The target is a ubiquitin-like domain-containing protein from Bdelloidea, possibly just one domain of it: MVKVWVQCDKNTSEKIKIGPDSDIDDLKQKIFGKADKGKYQATYKGHVLRPSAKVPQDTTDETSIIFSKIGDGPTPGL

The starting binder is a nanobody (VHH) of 113 residues: QVQLQESGGGLVQAGGSLRLSCAASGNIDSFNSVGWYRQAPGKEREFVAAIYYRILGDYADSVKGRFTISRDNAKNTVYLQMNSLKPEDTAVYYCASVGDDYWGQGTQVTVSS

Folding the sequences together gives this model.
């Protein structure tokens, strides 16, 4: 298990335990569940992470993976 | 593995309030993301509210402003405060550990006119 720092919009960072070879889809499923993971997108250091991308291993409480609901605000996914 | 037990259901008049509880026991490492779902007779189960990890909440549009999900980590319990209840809220309410797909047995909520 590895620890990954995440932040959902307007909240402080949380540390989550996940398997060492997890991708972003696995991380979304752990947080939001199978049914609801599709409602959220992940960004890291200003870049959208694809669901198949490996979870970054260099996250900190100050530089975390940010989850936001798709459709919350005008930022394009590209 | 986590075990979930709902409680707090019952019969209430329209406009009334209930608080549902979802208590976790066993291996509570699977109790970080918790959702409430409901199923009325003849309908599919539908999402009501969720709390993801400690503080993130989400609600179905039909319950926003009336229902509040909250968490007591000391008791390993998640609550659903239901205010301004309507007959349309009548259903069996289930809690779930959404990240690991564990479900409680359900508690009946009946809202009469």
């Amino acid at each position: 298990m590895v620890k990954v720092w995440v932040q959902c919009d307007k909240n402080t960072s949380e540390k989550i335990k996940i398997g060492p070879d997890s991708d972003i889809d696995d991380l979304k499923q752990k947080i939001f569940g199978k049914a609801d993971k599709g409602k959220y997108q992940a960004t890291y250091k200003g870049h959208v992470l694809r669901p198949s991308a490996k979870v970054p291993q260099d996250t900190t409480d100050e530089t975390s993976i940010i989850f936001s609901k798709i459709g919350d605000g005008p930022t394009p996914g590209l | 593995q986590v075990q979930l037990q709902e409680s707090g259901g019952g019969l209430v008049q329209a406009g009334g309030s209930l608080r549902l509880s979802c208590a976790a026991s066993g291996n509570i490492d699977s109790f970080n993301s918790v959702g409430w779902y409901r199923q009325a007779p003849g309908k599919e189960r539908e999402f009501v509210a969720a709390i993801y990890y400690r503080i993130l909440g989400d609600y179905a549009d039909s319950v926003k402003g009336r229902f509040t999900i909250s968490r007591d980590n000391a008791k390993n319990t998640v609550y659903l405060q239901m205010n301004s209840l309507k007959p349309e809220d009548t259903a069996v309410y289930y809690c779930a550990s959404v990240g690991d797909d564990y479900w409680g047995q359900g508690t009946q909520v009946t809202v009469s006119s």

The site spans a target helix carrying Ile31 and Phe32, and strands carrying Cys8, Ile16, Tyr40 and Lys69. In the binder's CDR2 loop, Tyr52, Tyr53 and Leu56 lie against this largely hydrophobic surface, and Asp58 forms a salt bridge with target Lys69. Ser33 of CDR1 hydrogen-bonds to the target backbone, and Val98 of CDR3 rests on the end of the helix.

All structures and effects here come from a structural model, so they are plausible predictions that no experiment has checked. Numbering is sequential along each chain, rather than by an antibody scheme. Every substitution is made in the binder, on the current lead, which at first is the starting design.

## Trial 1: position 52

Tyr52, which packs against target Ile31, Phe32 and Tyr40, changes to Ile. Predicted binding is weaker, and the variant has no reliable placement on the target. Isoleucine is hydrophobic too, but probably lacks the reach and flat face to cover this patch.

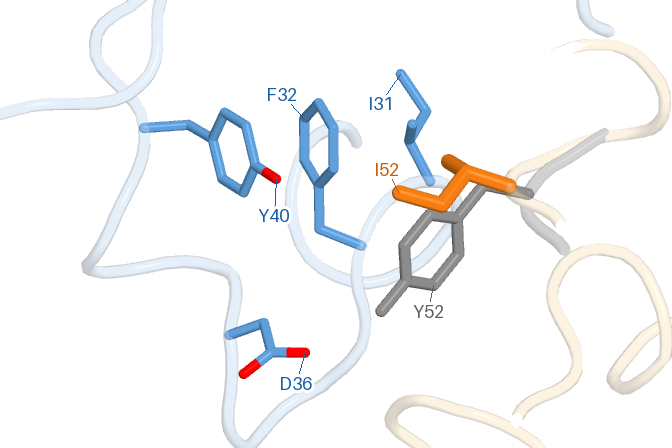
Tyr52 to Ile near target Ile31, Phe32, Asp36 and Tyr40, with the old side chain gray, the new one orange and target residues blue. Each close-up shows one of several predicted models, with close polar atoms joined by dashes; the text counts only contacts that most of the models share.

## Trial 2: position 54

Arg54 to Leu replaces a CDR2 residue that just grazes target Glu14. The variant is expected to be a weaker binder, and its position becomes uncertain. Even with so little contact, arginine's positive charge may be useful near the glutamate.

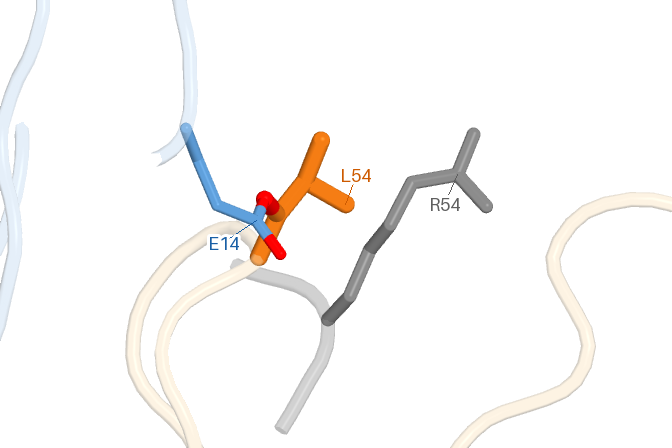
Arg54 to Leu beside target Glu14.

## Trial 3: positions 52, 55 and 99

This trial combines Tyr52 to Glu, Ile55 to Thr and Gly99 to Leu. Tyr52 covers the hydrophobic patch, Ile55 brushes target Asn11 and Thr12, and Gly99 skims target Gln29, Lys30 and Gly33. The set is predicted to be damaging, with no dependable binding mode. A carboxylate seems ill suited to the patch, but no single substitution can be blamed.

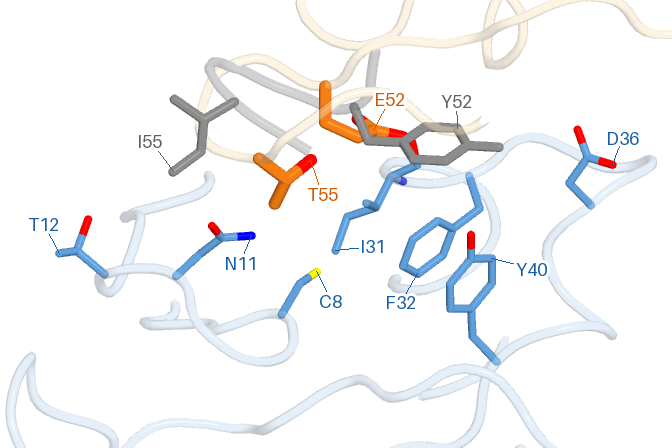
Tyr52 to Glu and Ile55 to Thr, overlaid on the earlier pose near target Asn11, Thr12, Ile31, Phe32 and Tyr40.

## Trial 4: position 99

Gly99 to Arg adds a long side chain where CDR3 skims the target helix. Predicted binding is weaker, and the model cannot settle on a complex. There may be little room here, and the new positive charge would lie near target Lys30.

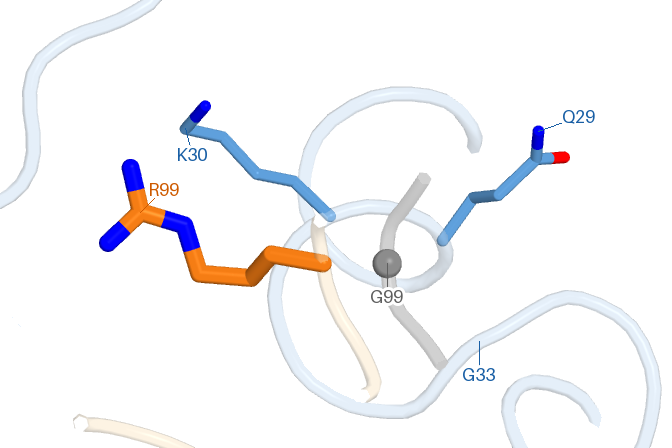
Gly99 to Arg beside target Gln29, Lys30 and Gly33.

## Trial 5: position 53

Tyr53, resting on target Ile16 and Ile31, becomes Asp. This substitution is predicted to be damaging and leaves the docking in doubt. Aspartate would likely give up water against the two isoleucines without finding a partner for its charge.

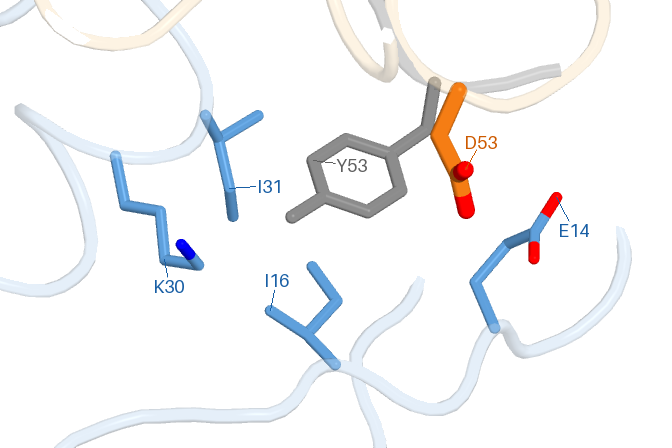
Tyr53 to Asp, overlaid on the earlier pose near target Glu14, Ile16, Lys30 and Ile31.

## Trial 6: position 55

Ile55 to His alters the light contact with target Asn11 and Thr12. A weaker binder is expected, with no trustworthy pose. So slight a contact explains little, though isoleucine may help shape CDR2.

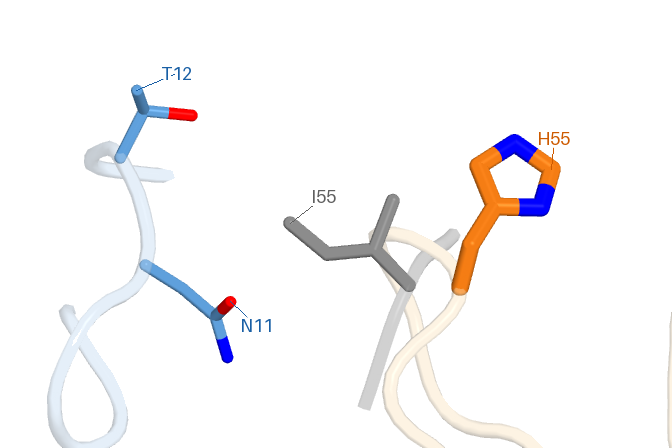
Ile55 to His, overlaid on the earlier pose beside target Asn11 and Thr12.

## Trial 7: position 52

Tyr52 to Thr exchanges the ring on target Ile31, Phe32 and Tyr40 for a short polar group. Predicted binding is weaker, and no clear arrangement emerges. Threonine keeps a hydroxyl but presumably leaves much of the patch uncovered.

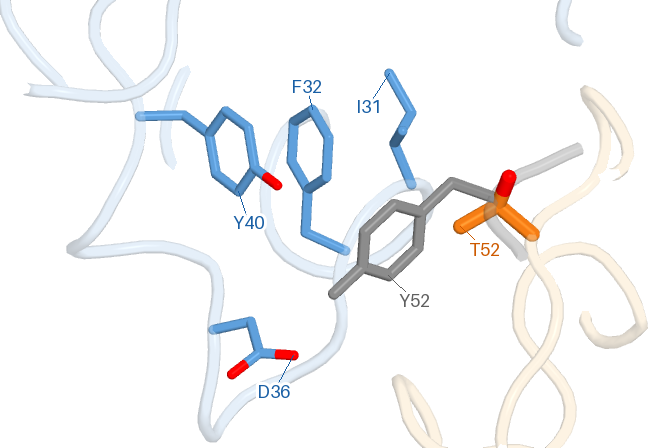
Tyr52 to Thr near target Ile31, Phe32, Asp36 and Tyr40.

## Trial 8: positions 55, 56 and 98

The substitutions are Ile55 to Thr, Leu56 to Tyr and Val98 to Ile. Beforehand, Ile55 brushes the target's Asn11 and Thr12, Leu56 touches its Cys8, and Val98 lies on its Phe32 and Gly33. Together they are predicted to be damaging. With the binder's placement unresolved, their separate effects cannot be read.

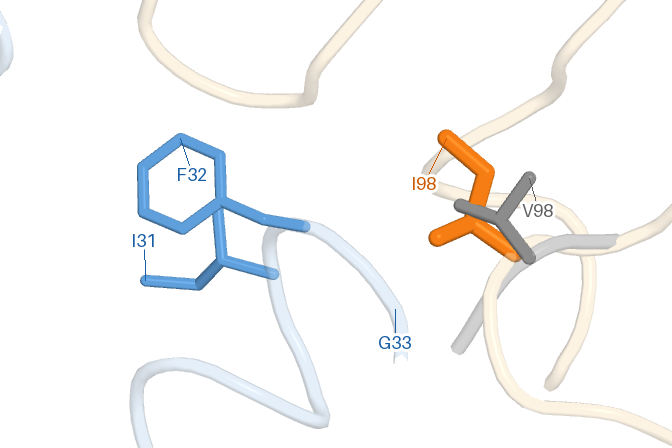
Val98 to Ile, overlaid on the earlier pose near target Ile31, Phe32 and Gly33.

## Trial 9: position 55

Ile55 to Val trims one carbon from the side chain next to target Asn11 and Thr12. The variant is expected to be a weaker binder and is not docked convincingly. The sparse contacts do not explain this, but exact shape may matter here.

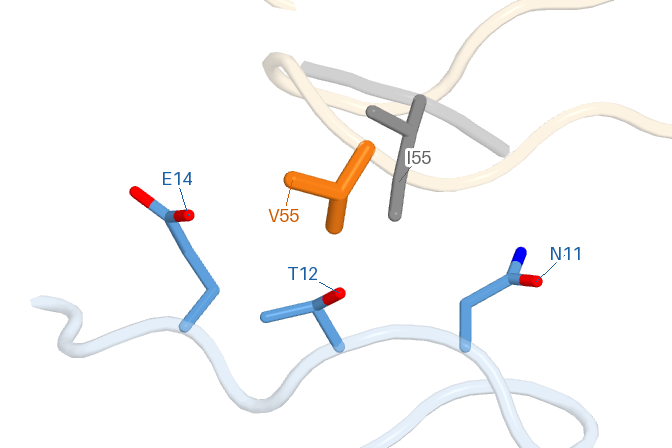
Ile55 to Val near target Asn11, Thr12 and Glu14.

## Trial 10: position 52

Tyr52 to Arg puts a flexible, charged side chain in place of the ring on target Ile31, Phe32 and Tyr40. Predicted binding is weaker, with the binder's orientation unclear. Length alone apparently cannot replace an aromatic face, and the starting design remains the current lead.

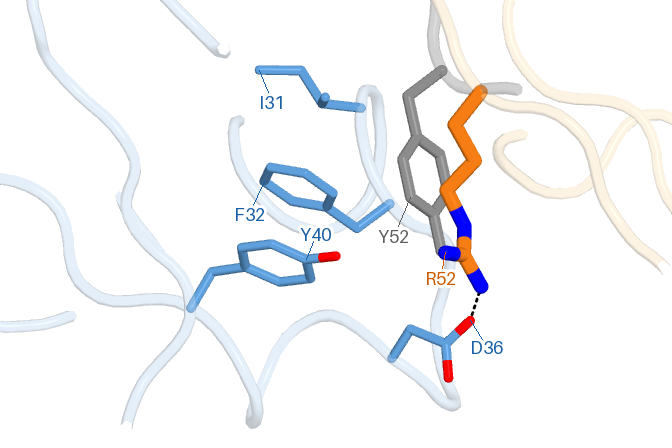
Tyr52 to Arg near target Ile31, Phe32, Asp36 and Tyr40.

## Trial 11: positions 53, 56 and 98

Tyr53 to Leu joins Leu56 to Tyr and Val98 to Ile. The old residues touch, respectively, target Ile16 and Ile31, target Cys8, and target Phe32 and Gly33. Predicted binding is much stronger, and all three are carried into the current lead.

The binder shifts on the target. Leu53 now packs against target Val6, Gln7, Cys8 and Ile31, Tyr56 spans target Cys8 and Tyr40, and Ile98 stays on target Phe32. Leucine may nestle closer to the strand while the new tyrosine widens the covered surface. Trial 8 shares two of these substitutions, but it also changes Ile55, so the comparison does not isolate Leu53.

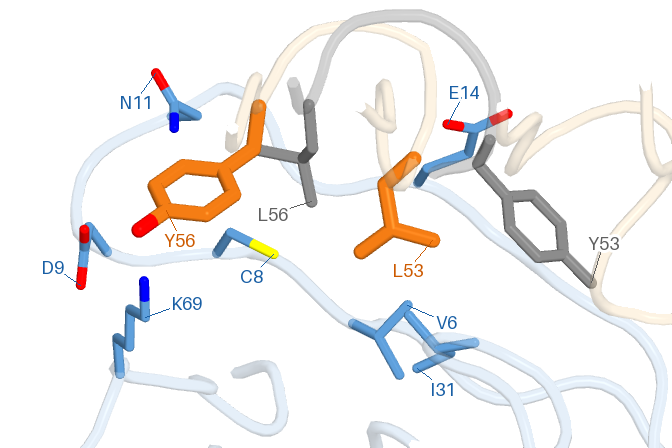
Tyr53 to Leu and Leu56 to Tyr among target Val6, Cys8, Asn11, Ile31 and Lys69.

## Trial 12: position 30

Ser30 to Asp changes a CDR1 residue in glancing contact with target Lys30. The substitution is predicted to be advantageous and joins the current lead. Asp30 only brushes target Lys17, so the gain may reflect general attraction to the two nearby lysines.

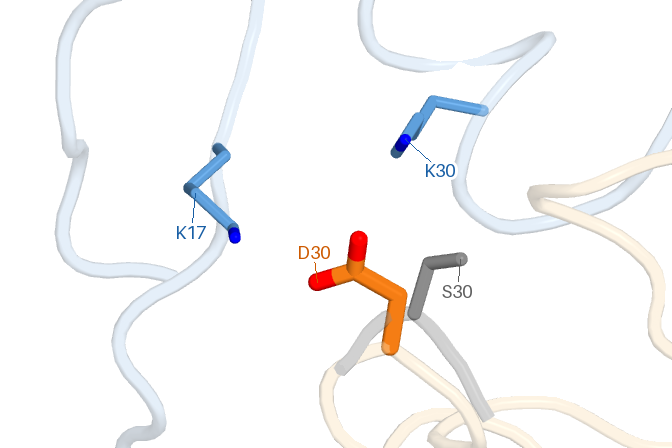
Ser30 to Asp near target Lys17 and Lys30.

## Trial 13: position 55

Ile55, which now packs on target Asn11, changes to Phe. The variant is expected to be a much weaker binder. Phe55 reaches target Asn11 and Thr12, binder Asp29 gains contact with target Lys17, and binder Arg54 gains a backbone hydrogen bond with target Glu14. However, binder Tyr52 and Asp58 both lose hold of target Tyr40. A different shape at 55 may reposition CDR2, trading central contacts for peripheral ones.

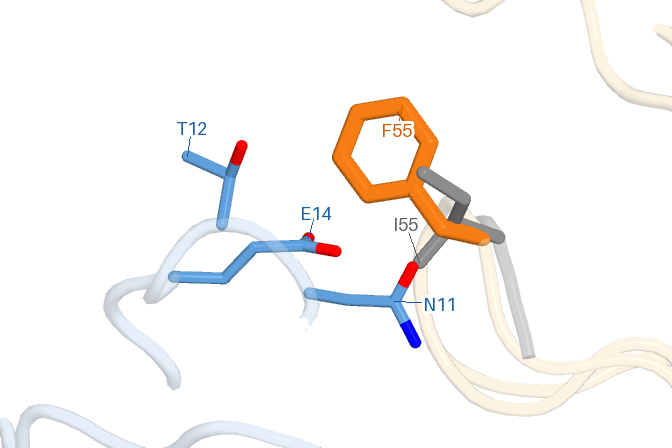
Ile55 to Phe near target Asn11, Thr12 and Glu14.

## Trial 14: position 32

Asn32 to Tyr replaces a CDR1 residue that touches and hydrogen-bonds to target Glu14. Predicted binding is stronger, and the current lead takes up Tyr32. The ring packs on target Ile16, while binder Gly99 gains a backbone hydrogen bond with target Lys30. Covering the isoleucine is probably worth more than the old hydrogen bond, which water could also supply.

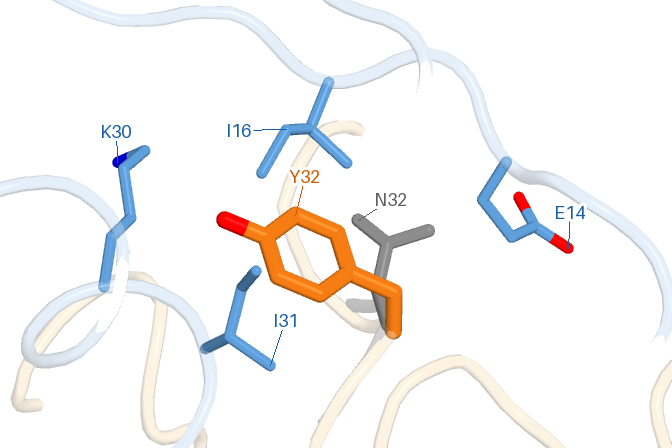
Asn32 to Tyr near target Glu14, Ile16, Lys30 and Ile31.

## Trial 15: position 30

Asp30, by now in a salt bridge with target Lys30, is lengthened to Glu. This is predicted to be tolerated, with essentially no change, and the current lead keeps Asp30. Glu30 preserves the bridge, although binder Asp29 loses its own with target Lys17. Charge seems to matter more than length here.

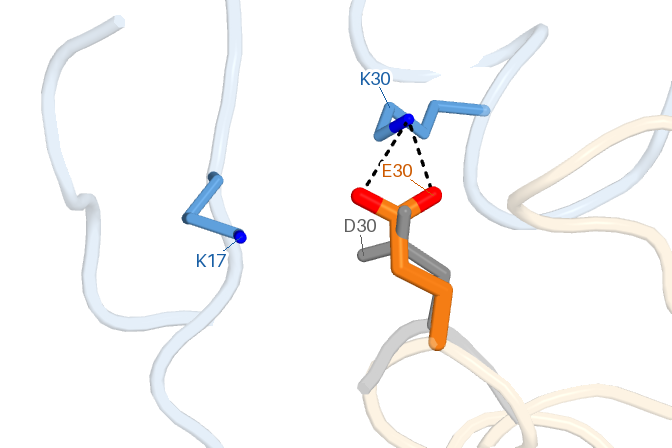
Asp30 to Glu near target Lys17 and Lys30.

## Trial 16: position 52

Tyr52 to Gly removes the whole side chain from target Ile31, Phe32 and Tyr40. Predicted binding is far weaker, and no credible complex results. Glycine likely leaves a hole in the interface and may also loosen the loop.

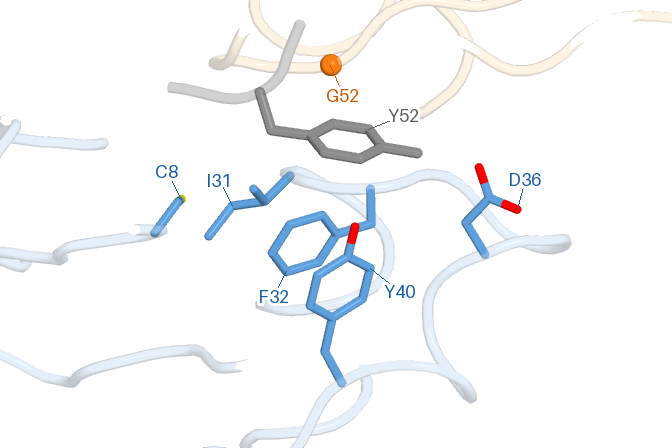
Tyr52 to Gly near target Cys8, Ile31, Phe32, Asp36 and Tyr40.

## Trial 17: position 52

Tyr52 to Arg is now tried on the current lead, where the ring still covers target Ile31, Phe32 and Tyr40. It is predicted to be strongly damaging. Arg52 forms a salt bridge with target Asp36 but keeps only Phe32 of those partners.

Elsewhere, binder Tyr32, Leu53 and Tyr56 gain contacts with target Lys17, Glu14 and Asn11, respectively, while binder Ile55, Tyr56 and Asp58 lose their packing on target Asn11, Tyr40 and Lys69. The salt bridge apparently cannot make up for the lost ring.

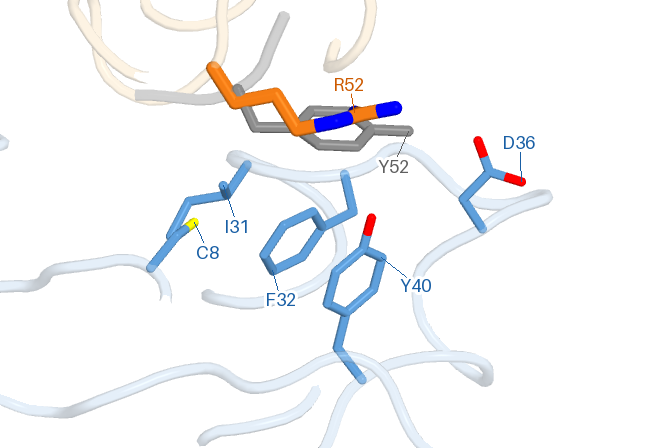
Tyr52 to Arg near target Cys8, Ile31, Phe32, Asp36 and Tyr40.

## Trial 18: position 55

Ile55 to Met places an unbranched side chain at the contact with target Asn11. A much weaker binder is expected. Met55 keeps that contact, and the only loss is the packing of binder Asp58 on target Lys69. This hardly explains so large an effect, but the loop may again depend on isoleucine's particular shape.

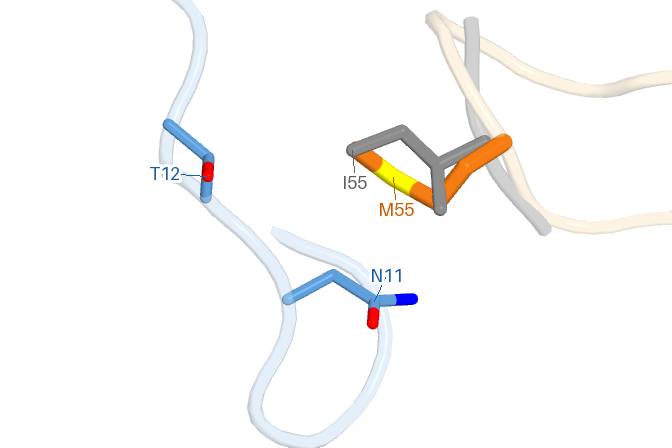
Ile55 to Met beside target Asn11 and Thr12.

## Trial 19: position 33

Ser33, which hydrogen-bonds to the backbone of target Ile31, becomes Val. Predicted binding is much weaker, and the model no longer places the binder with certainty. Valine has no hydroxyl to make that bond, and its branched side chain may crowd the helix.

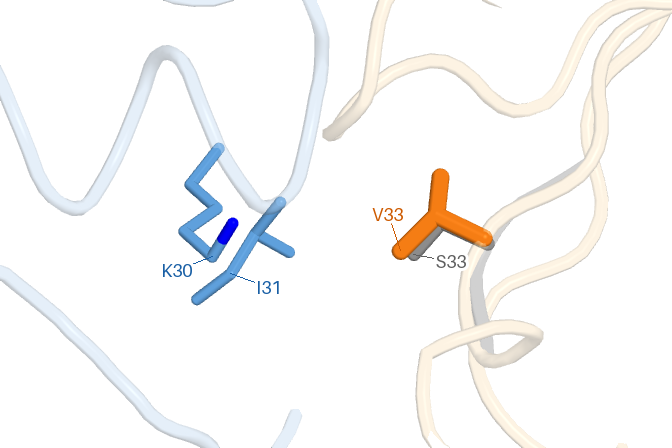
Ser33 to Val, overlaid on the earlier pose near target Lys30 and Ile31.

## The resulting design

The best design overall is the one from trial 14: QVQLQESGGGLVQAGGSLRLSCAASGNIDDFYSVGWYRQAPGKEREFVAAIYLRIYGDYADSVKGRFTISRDNAKNTVYLQMNSLKPEDTAVYYCASIGDDYWGQGTQVTVSS

It carries Ser30 to Asp, Asn32 to Tyr, Tyr53 to Leu, Leu56 to Tyr and Val98 to Ile. Its interface is modelled with confidence, and it is expected to be a much stronger binder than the starting design.

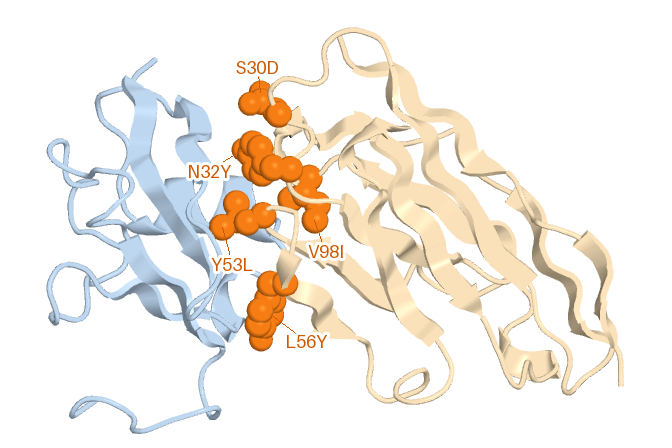
The whole final complex, with the target pale blue, the binder pale orange and side chains that differ from the start as orange spheres.

## What this target wants

The predictions favor close coverage of the target's hydrophobic center. Binder Tyr52 spans target Ile31, Phe32 and Tyr40, and Tyr32 covers target Ile16. Leu53, Tyr56 and Ile98 extend the packing from target Val6 and Cys8 to Phe32, though they are supported only as a set.

Around this center, the predictions favor complementary charge: an acidic residue at binder position 30 for target Lys30, and Arg54 for target Glu14. Binder Asp29 and Asp58 also pair with target Lys17 and Lys69, and framework Lys64 lies close to the like-charged Lys69, but none of these three binder positions is tested. Small residues suit the helix, where binder Ser33 hydrogen-bonds to the target backbone and Gly99 makes a backbone hydrogen bond of its own.

The predictions disfavor every tested replacement of Tyr52 or Ile55, along with Asp at 53, Leu at 54, Val at 33 and Arg at 99. They also warn against judging a residue by contact alone: Ile55 makes little, yet even valine in its place weakens predicted binding.